# Antibody Fv design against a winged helix-turn-helix protein

The target is a winged helix-turn-helix domain-containing protein from Neisseriaceae.

Target sequence: MKFPPFTDNSQSGEILSILTAGGTLTHREAMQLGIMCFTARITEIRAAGYNVICHMETSKNKHGKPIKYGRYSLIKGGSHE

Starting Fv, numbered sequentially along each chain: VH: QVQLQQPGAELVKPGASVKMSCKASGYTFTHANDTWVKQRPGQGLEWIGDINPGINEINYNEKFKSKATLTVDTSSSTAYMQLRSLTSEDSAVYYCARQVFDIKELKEPSNYWGQGTSVTVSS VL: DIVLTQSPVSLAVSLGQRATISCRASESGSRFVVRLMYWYQQKPGQAPKLLIYRAKKVASGIPARFSGSGSRTDFTLTIHPVEADDVATYYCQQKNFFVDTFGGGTKLEIK

The predicted pose of the binder on its target:
Amino acid sequence: MKFPPFTDNSQSGEILSILTAGGTLTHREAMQLGIMCFTARITEIRAAGYNVICHMETSKNKHGKPIKYGRYSLIKGGSHE
Amino acid sequence: QVQLQQPGAELVKPGASVKMSCKASGYTFTHANDTWVKQRPGQGLEWIGDINPGINEINYNEKFKSKATLTVDTSSSTAYMQLRSLTSEDSAVYYCARQVFDIKELKEPSNYWGQGTSVTVSS
Amino acid sequence: DIVLTQSPVSLAVSLGQRATISCRASESGSRFVVRLMYWYQQKPGQAPKLLIYRAKKVASGIPARFSGSGSRTDFTLTIHPVEADDVATYYCQQKNFFVDTFGGGTKLEIK
Repeated sequence: MKFPPFTDNSQSGEILSILTAGGTLTHREAMQLGIMCFTARITEIRAAGYNVICHMETSKNKHGKPIKYGRYSLIKGGSHE
Repeated sequence: QVQLQQPGAELVKPGASVKMSCKASGYTFTHANDTWVKQRPGQGLEWIGDINPGINEINYNEKFKSKATLTVDTSSSTAYMQLRSLTSEDSAVYYCARQVFDIKELKEPSNYWGQGTSVTVSS
Repeated sequence: DIVLTQSPVSLAVSLGQRATISCRASESGSRFVVRLMYWYQQKPGQAPKLLIYRAKKVASGIPARFSGSGSRTDFTLTIHPVEADDVATYYCQQKNFFVDTFGGGTKLEIK
């Protein structure tokens, strides 16, 4: 088990706390939290050994047209040493 | 508003199985994990496991791994827990709970609980 | 496995005074990114209600007289001033990368 390079109050720490608690996040939701470089934060979390997966969802935009986007979840106990 | 609806009571015989439901409304079912908790009369809370309905990922407390099976039906927004080989020690209230994304508060999930299902195993 | 030990098992506190409830983890969460320590209030016949999340943050709709503190293995829920509506059992919970664990509970009474 690796210790991460970031604190609980960092953006990566905040994301990880939400995911560990059983929540999920999209890029859009992360932007609403003020996390503008979500992809970079996910890369950091994965580099620390956490198994964060992206599952594609479909929704409708404001014009009713189908769109696809990723929703991120943590798989617990799956980390690599 | 988020609601988790559970049946109020189940009376079952020793050795049988019971499957209880947790019907979710007021948010998108696949956006948060469903968590199950046991509470025997006059005793504390005990985590059974959780399930991510979006990816069907399940985590069990080792104590309950041979006792409980968690499933979901996304078309009905319902989580299920089946308990098997019931004994008097399984008589308890069983809660489902969910942490739901809350855009108002730093996105820490709001924590919602069902009213609990009281399981009585009669000998 | 992590064991959460709450103390005291029960306490009685006069209206307007301070109640202090401790939760101690059997091992440090400092080896993990996130220490998700939660505090819940449960009244008889009701489901638990979230008071504190991430050790120190007060949940939406919870009065400011509830506060959480602590780090590593030692965590505290403080209620000040205590009001009659606070009669309940209080549980700590730790979520981590592997397991989810509750403390044994602390009953709070007024007197």

All structures and effects on binding here are computed predictions, not measurements.

## Heavy CDR2 and the target's strands

The first candidate is heavy Ile55→Leu. The isoleucine rests against target strand residues Ile53 and His55. In the model, the mutation renders the binder less sticky toward the target, so the starting design remains the current lead. Leucine keeps target His55 but loses Ile53. Hydrogen bonds from heavy His31, Asn33 and Asn52 also go, although heavy Glu57 forms new ones. Both side chains are hydrophobic and equal in size, so isoleucine's branching probably fits this surface better.

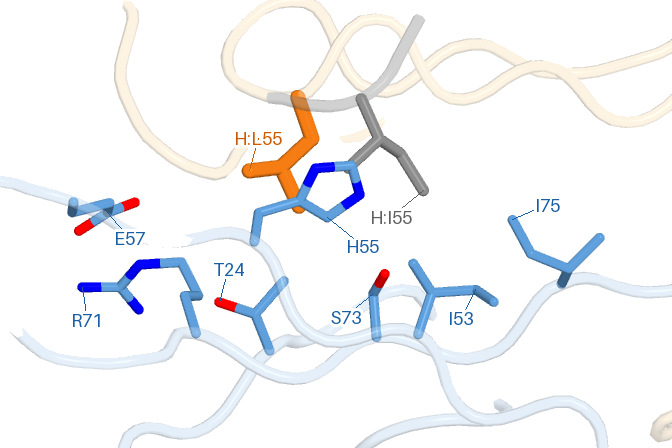
Heavy Ile55→Leu near target Ile53 and His55, with the old side chain gray, the new one orange and target residues blue. The close-ups each come from a single predicted structure, whose polar contacts are dashed; the discussion ignores those that don't recur across predictions.

## Light CDR1, heavy CDR3 and their neighbors

Light Leu36→Met changes a residue lying on target helix residues Ser17, Thr20 and Ala21. The variant shows essentially unchanged predicted binding and is not kept. Methionine covers the same residues, suggesting that either medium-sized nonpolar side chain serves. A new salt bridge from light Asp100 to target Lys76 brings no evident net benefit.

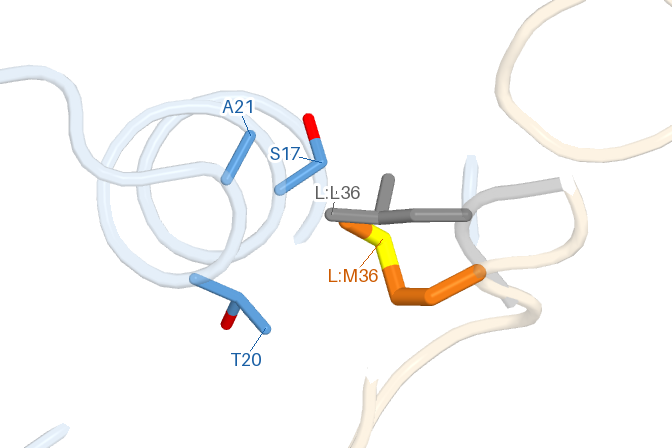
Light Leu36→Met beside target Ser17, Thr20 and Ala21.

Next comes heavy Gln99→Glu + heavy Phe101→Tyr + light Val33→Gly + light Lys95→Ile. The valine contacts target Leu16, the glutamine and lysine graze target Ala21, and the phenylalanine has no consistent partner. Given these mutations, the variant is expected to fall far short of the current lead in binding. No reliable complex emerges, so contacts cannot identify the cause. Adding an acid and removing a base near the same small nonpolar residue may contribute.

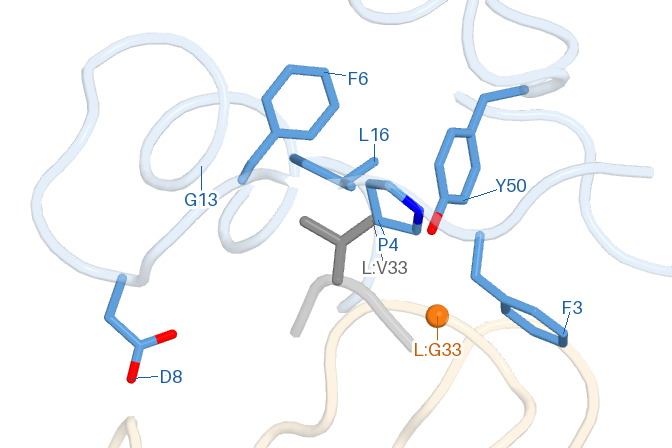
Light Val33→Gly with target Phe3, Pro4, Leu16 and Tyr50.

In heavy Glu57→Asp + heavy Ile103→Thr + light Arg31→Ile + light Leu36→Lys, the glutamate starts against target Ile75 and the leucine against the helix. The isoleucine brushes target Gln32, and the arginine the target's N-terminus. The predicted change in binding is a large decrease. The binder cannot be placed with confidence. Burying lysine's charge where leucine and methionine both fit is a plausible cause, though it is not tested alone.

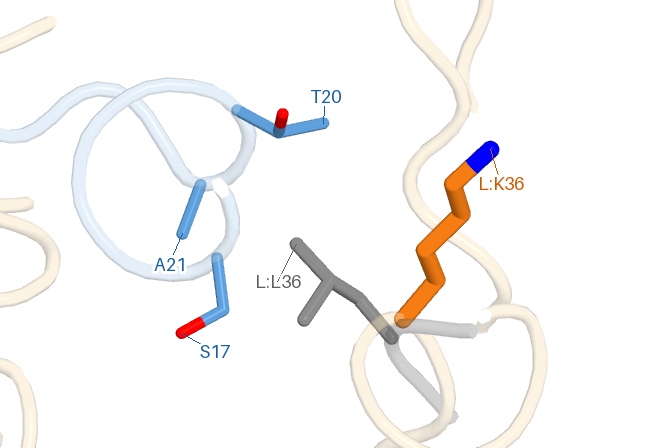
Light Leu36→Lys laid onto the earlier design's pose, beside target Ser17, Thr20 and Ala21.

Heavy Ile103→Leu alters only the CDR3 residue that brushes target Gln32. Against the target, this form is predicted to perform better, and it becomes the current lead. Leucine settles against target Glu29, heavy Phe101 reaches target Ala21, and the light Asn96 backbone hydrogen-bonds to target Lys76. Moving the branch point away from the backbone may let the loop sit closer.

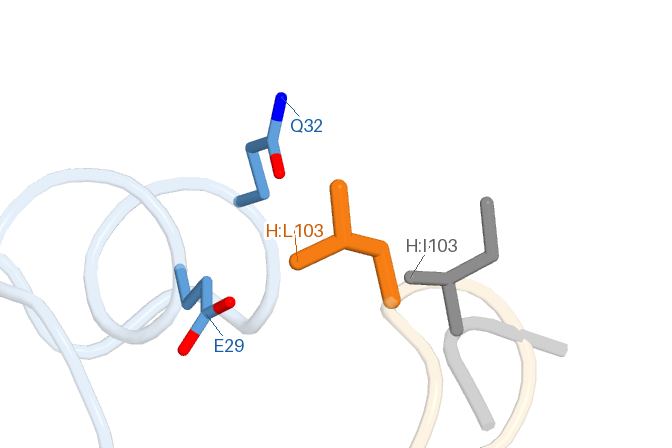
Heavy Ile103→Leu with target Glu29 and Gln32.

## The target's strands and terminal loops

Heavy Ile55→Asn puts a polar amide in place of the side chain covering target Ile53 and His55. Carrying it, the binder is predicted to attach less firmly. Asparagine hydrogen-bonds to target Ser73 but gives up the original packing, and heavy His31 loses its bond to target Glu57. As with leucine, leaving target Ile53 seems costly, and a polar contact does not compensate.

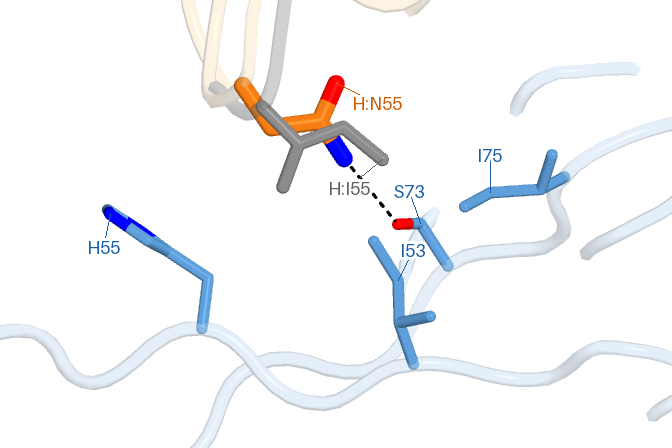
Heavy Ile55→Asn among target Ile53, His55, Ser73 and Ile75.

The next candidate is heavy Asn33→Ala + light Arg31→Val + light Val33→Gly + light Phe97→Val. In the current lead, the asparagine pairs backbone to backbone with target Gly22, the arginine skims target Phe3, and the valine meets target Pro4. The phenylalanine spans target Met1, Tyr50, Leu74, Lys76 and Gly77. Together the mutations make the modelled binder stickier, and all are carried forward.

The binder shifts, yet heavy Ala33 and light Val97 retain their backbone hydrogen bonds to target Gly22 and Gly77, respectively. Such bonds can survive a change of side chain. Light Val97 now contacts target Phe3, Thr20, Tyr50 and Leu74, light Val31 finds target Phe6, and light Gly33 has no steady partner. Heavy Asp50 gains a salt bridge to target Lys76. Smaller side chains may permit a better seating, but no single mutation can be credited.

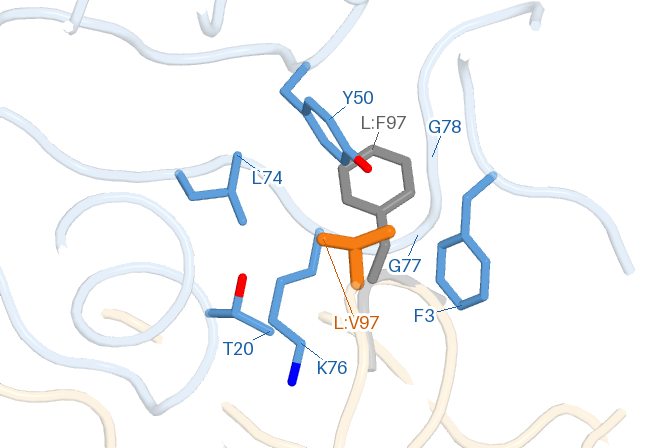
Light Phe97→Val with target Phe3, Thr20, Tyr50, Leu74 and Gly77.

## The heavy-chain loops across helix and strands

Heavy Phe101→Tyr adds a hydroxyl to a ring that now lies against target Ile18 and Gly23. The variant shows reduced binding in the prediction. Tyrosine keeps target Ile18 but loses Gly23, while light Ser30 and Val97 release target Phe3. The hydroxyl may be hard to accommodate on this largely nonpolar patch.

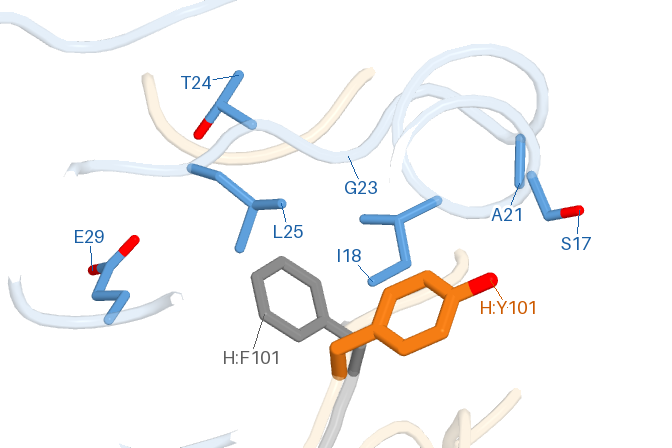
Heavy Phe101→Tyr near target Ile18, Ala21 and Gly23.

Heavy His31→Tyr + heavy Ile55→Asn + heavy Asn59→His + light Leu36→Tyr follows. The histidine hydrogen-bonds to target Thr24, Glu57 and Arg71. The isoleucine contacts target Ile53, the asparagine target Lys76, and the leucine target Ser17 and Thr20. With this set, binding is expected to fall well below that of the current lead. There is no dependable structure to interpret, but disturbing several established contacts together probably leaves too little to hold the binder in place.

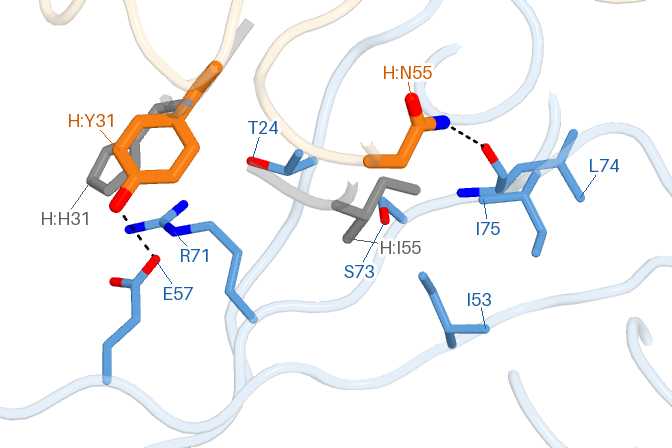
Heavy His31→Tyr + heavy Ile55→Asn with target Thr24, Ile53, Glu57 and Arg71.

Another combination is heavy Ile55→Arg + heavy Phe101→Leu + light Glu27→Asp + light Phe98→Ser. The heavy residues cover target Ile53, Ile18 and Gly23. Light Glu27 just reaches target Met1, while light Phe98 bridges target Met1–Phe3 and Gly77–Gly78. The computed effect on binding is a steep decrease. The bound arrangement is uncertain. Removing two aromatic rings and placing a charge by target Ile53 could each weaken nonpolar packing.

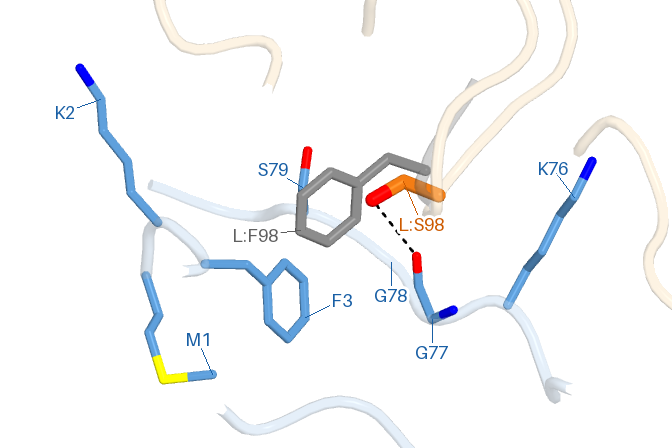
Light Phe98→Ser with target Met1, Lys2, Phe3, Gly77 and Gly78.

Heavy Ile55→Asn returns alone, now in a lead whose isoleucine rests only on target Ile53. This form is predicted to perform far worse against the target than the current lead. No trustworthy placement is found. The penalty is larger than before, suggesting that the shifted binder depends more on this hydrophobic contact.

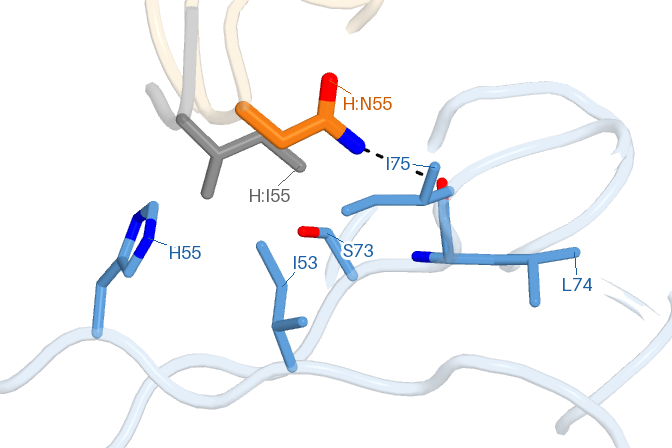
Heavy Ile55→Asn near target Ile53, His55 and Ser73.

## Around target Leu74 to Gly77

Heavy Asp50→Asn + heavy Glu105→Ile + light Arg35→His + light Phe98→Trp changes three charged residues and a ring. The aspartate forms a salt bridge with target Lys76, and the arginine another with target Asp8. The glutamate has no stable contact, and the phenylalanine lies against both terminal loops of the target. Carrying these mutations, the binder is expected to attach much less firmly. No credible complex results, so lost charge pairing and crowding by tryptophan remain only possible explanations.

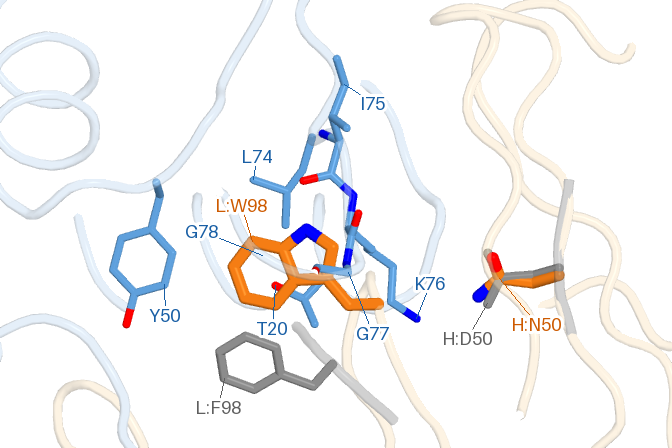
Light Phe98→Trp + heavy Asp50→Asn laid onto the earlier design's pose, with target Lys76, Gly77 and Gly78.

Heavy Asp34→Ile + heavy Glu57→Asn removes two acids. The aspartate makes no lasting target contact, and the glutamate leans on target Ile75. The pair renders the binder stickier in the model, and this candidate becomes the current lead.

Heavy Asn57 stays on target Ile75, and heavy Ile34 still lacks a steady partner. The binder shifts, bringing heavy Val100 onto target Gly22 and Gly23 and heavy Phe101 onto target Ser17, while some light CDR1 contacts lapse. The mutated residues' own contacts do not explain the gain, which may come indirectly from how heavy CDR3 sits.

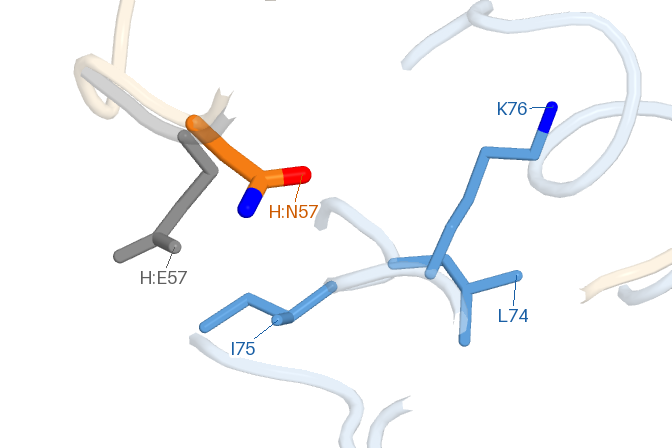
Heavy Glu57→Asn beside target Leu74, Ile75 and Lys76.

In heavy Asp50→Gln + light Ser28→Ala + light Val97→Ala + light Asp100→Leu, only the valine starts with substantial contacts: it nestles against target Tyr50 and Leu74 and shares a backbone hydrogen bond with target Gly77. Heavy Asp50 now merely grazes target Lys76. This variant is expected to fall short of the current lead in binding. The binder moves, and light Ala97 loses both the packing and the bond. Alanine is probably too small for this hydrophobic patch, although the other mutations may contribute.

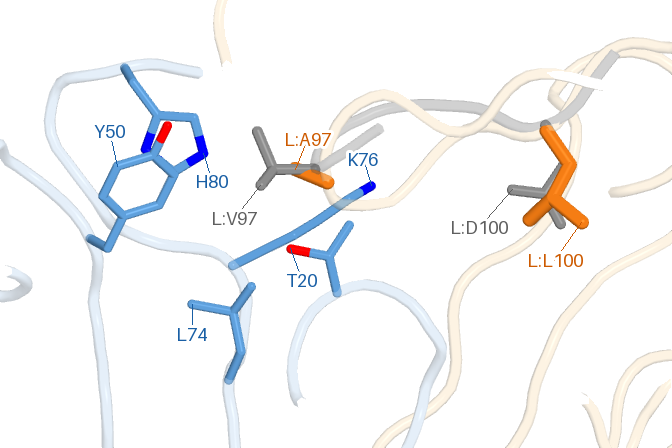
Light Val97→Ala + light Asp100→Leu with target Thr20, Tyr50, Leu74 and Lys76.

## CDR1 of each chain

Light Ser30→Ala takes the hydroxyl off a residue touching target Met1. The predicted change in binding is negligible, and serine is retained. Alanine makes no steady contact, and heavy Leu103 slips off target Ile18. Chain ends are often mobile, so touching target Met1 may be worth little.

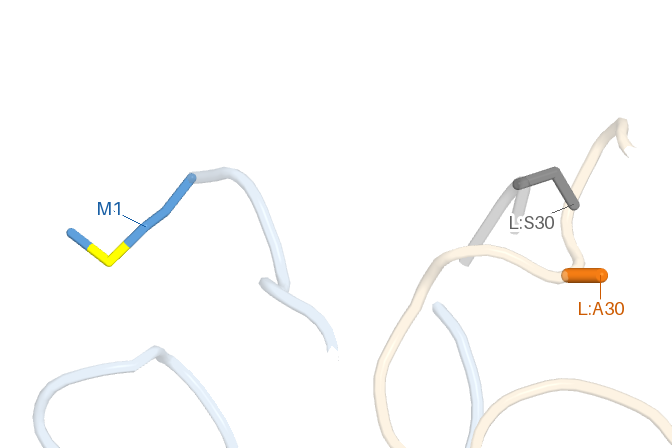
Light Ser30→Ala beside target Met1.

Heavy His31→Glu + heavy Gly54→Ala + heavy Asn57→Gln + light Ser30→Leu replaces the histidine bonded to target Thr24, Glu57 and Arg71. The glycine skims target His55, the asparagine contacts target Ile75, and the serine target Met1. Against the target, this form is predicted to perform worse than the current lead. In the shifted complex, heavy Glu31 still bonds to target Thr24 through its backbone, but loses target Glu57 and Arg71 and approaches target Glu29. Lost hydrogen bonds and repulsion between acids are likely causes, though the mutation is not isolated.

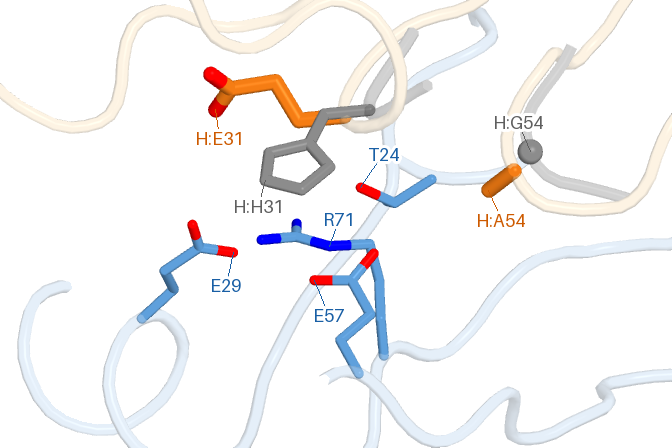
Heavy His31→Glu + heavy Gly54→Ala with target Thr24, Glu29, Glu57 and Arg71.

## The whole interface

The best design carries heavy Asn33→Ala + Asp34→Ile + Glu57→Asn + Ile103→Leu and light Arg31→Val + Val33→Gly + Phe97→Val. Its predicted binding is far better than the starting design's, with moderate confidence in the modelled interface.

Final sequence: VH: QVQLQQPGAELVKPGASVKMSCKASGYTFTHAAITWVKQRPGQGLEWIGDINPGINNINYNEKFKSKATLTVDTSSSTAYMQLRSLTSEDSAVYYCARQVFDLKELKEPSNYWGQGTSVTVSS VL: DIVLTQSPVSLAVSLGQRATISCRASESGSVFGVRLMYWYQQKPGQAPKLLIYRAKKVASGIPARFSGSGSRTDFTLTIHPVEADDVATYYCQQKNVFVDTFGGGTKLEIK

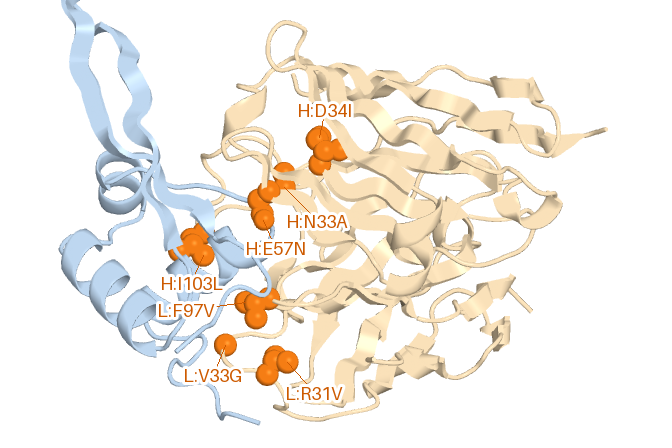
The final complex, with the target pale blue, the binder pale orange and side chains that differ from the start as orange spheres.

On the target's strands, the predictions favor isoleucine at heavy 55 against target Ile53, the best-supported preference, and histidine at heavy 31 bonding to target Glu57 and Arg71. Heavy Asn57 and Asn59 contact target Ile75 and Lys76.

Along the target's helix and the Gly22–Gly23 loop, they favor nonpolar side chains: heavy Ala33, Val100, Phe101 and Leu103, light Val34, and leucine or methionine at light 36. Light Phe32 and Val97 supply hydrophobic packing around target Tyr50, with light Phe98 on target Gly77. Backbone hydrogen bonds from heavy 33 to target Gly22 and from light 97 to target Gly77 are present in both the starting and final designs.

The predictions disfavor leucine or asparagine at heavy 55 and tyrosine at heavy 101. Less certainly, because the evidence comes from combined mutations, they also argue against an acid at heavy 31, charge or a bulky ring at light 36, alanine at light 97, and serine or tryptophan at light 98.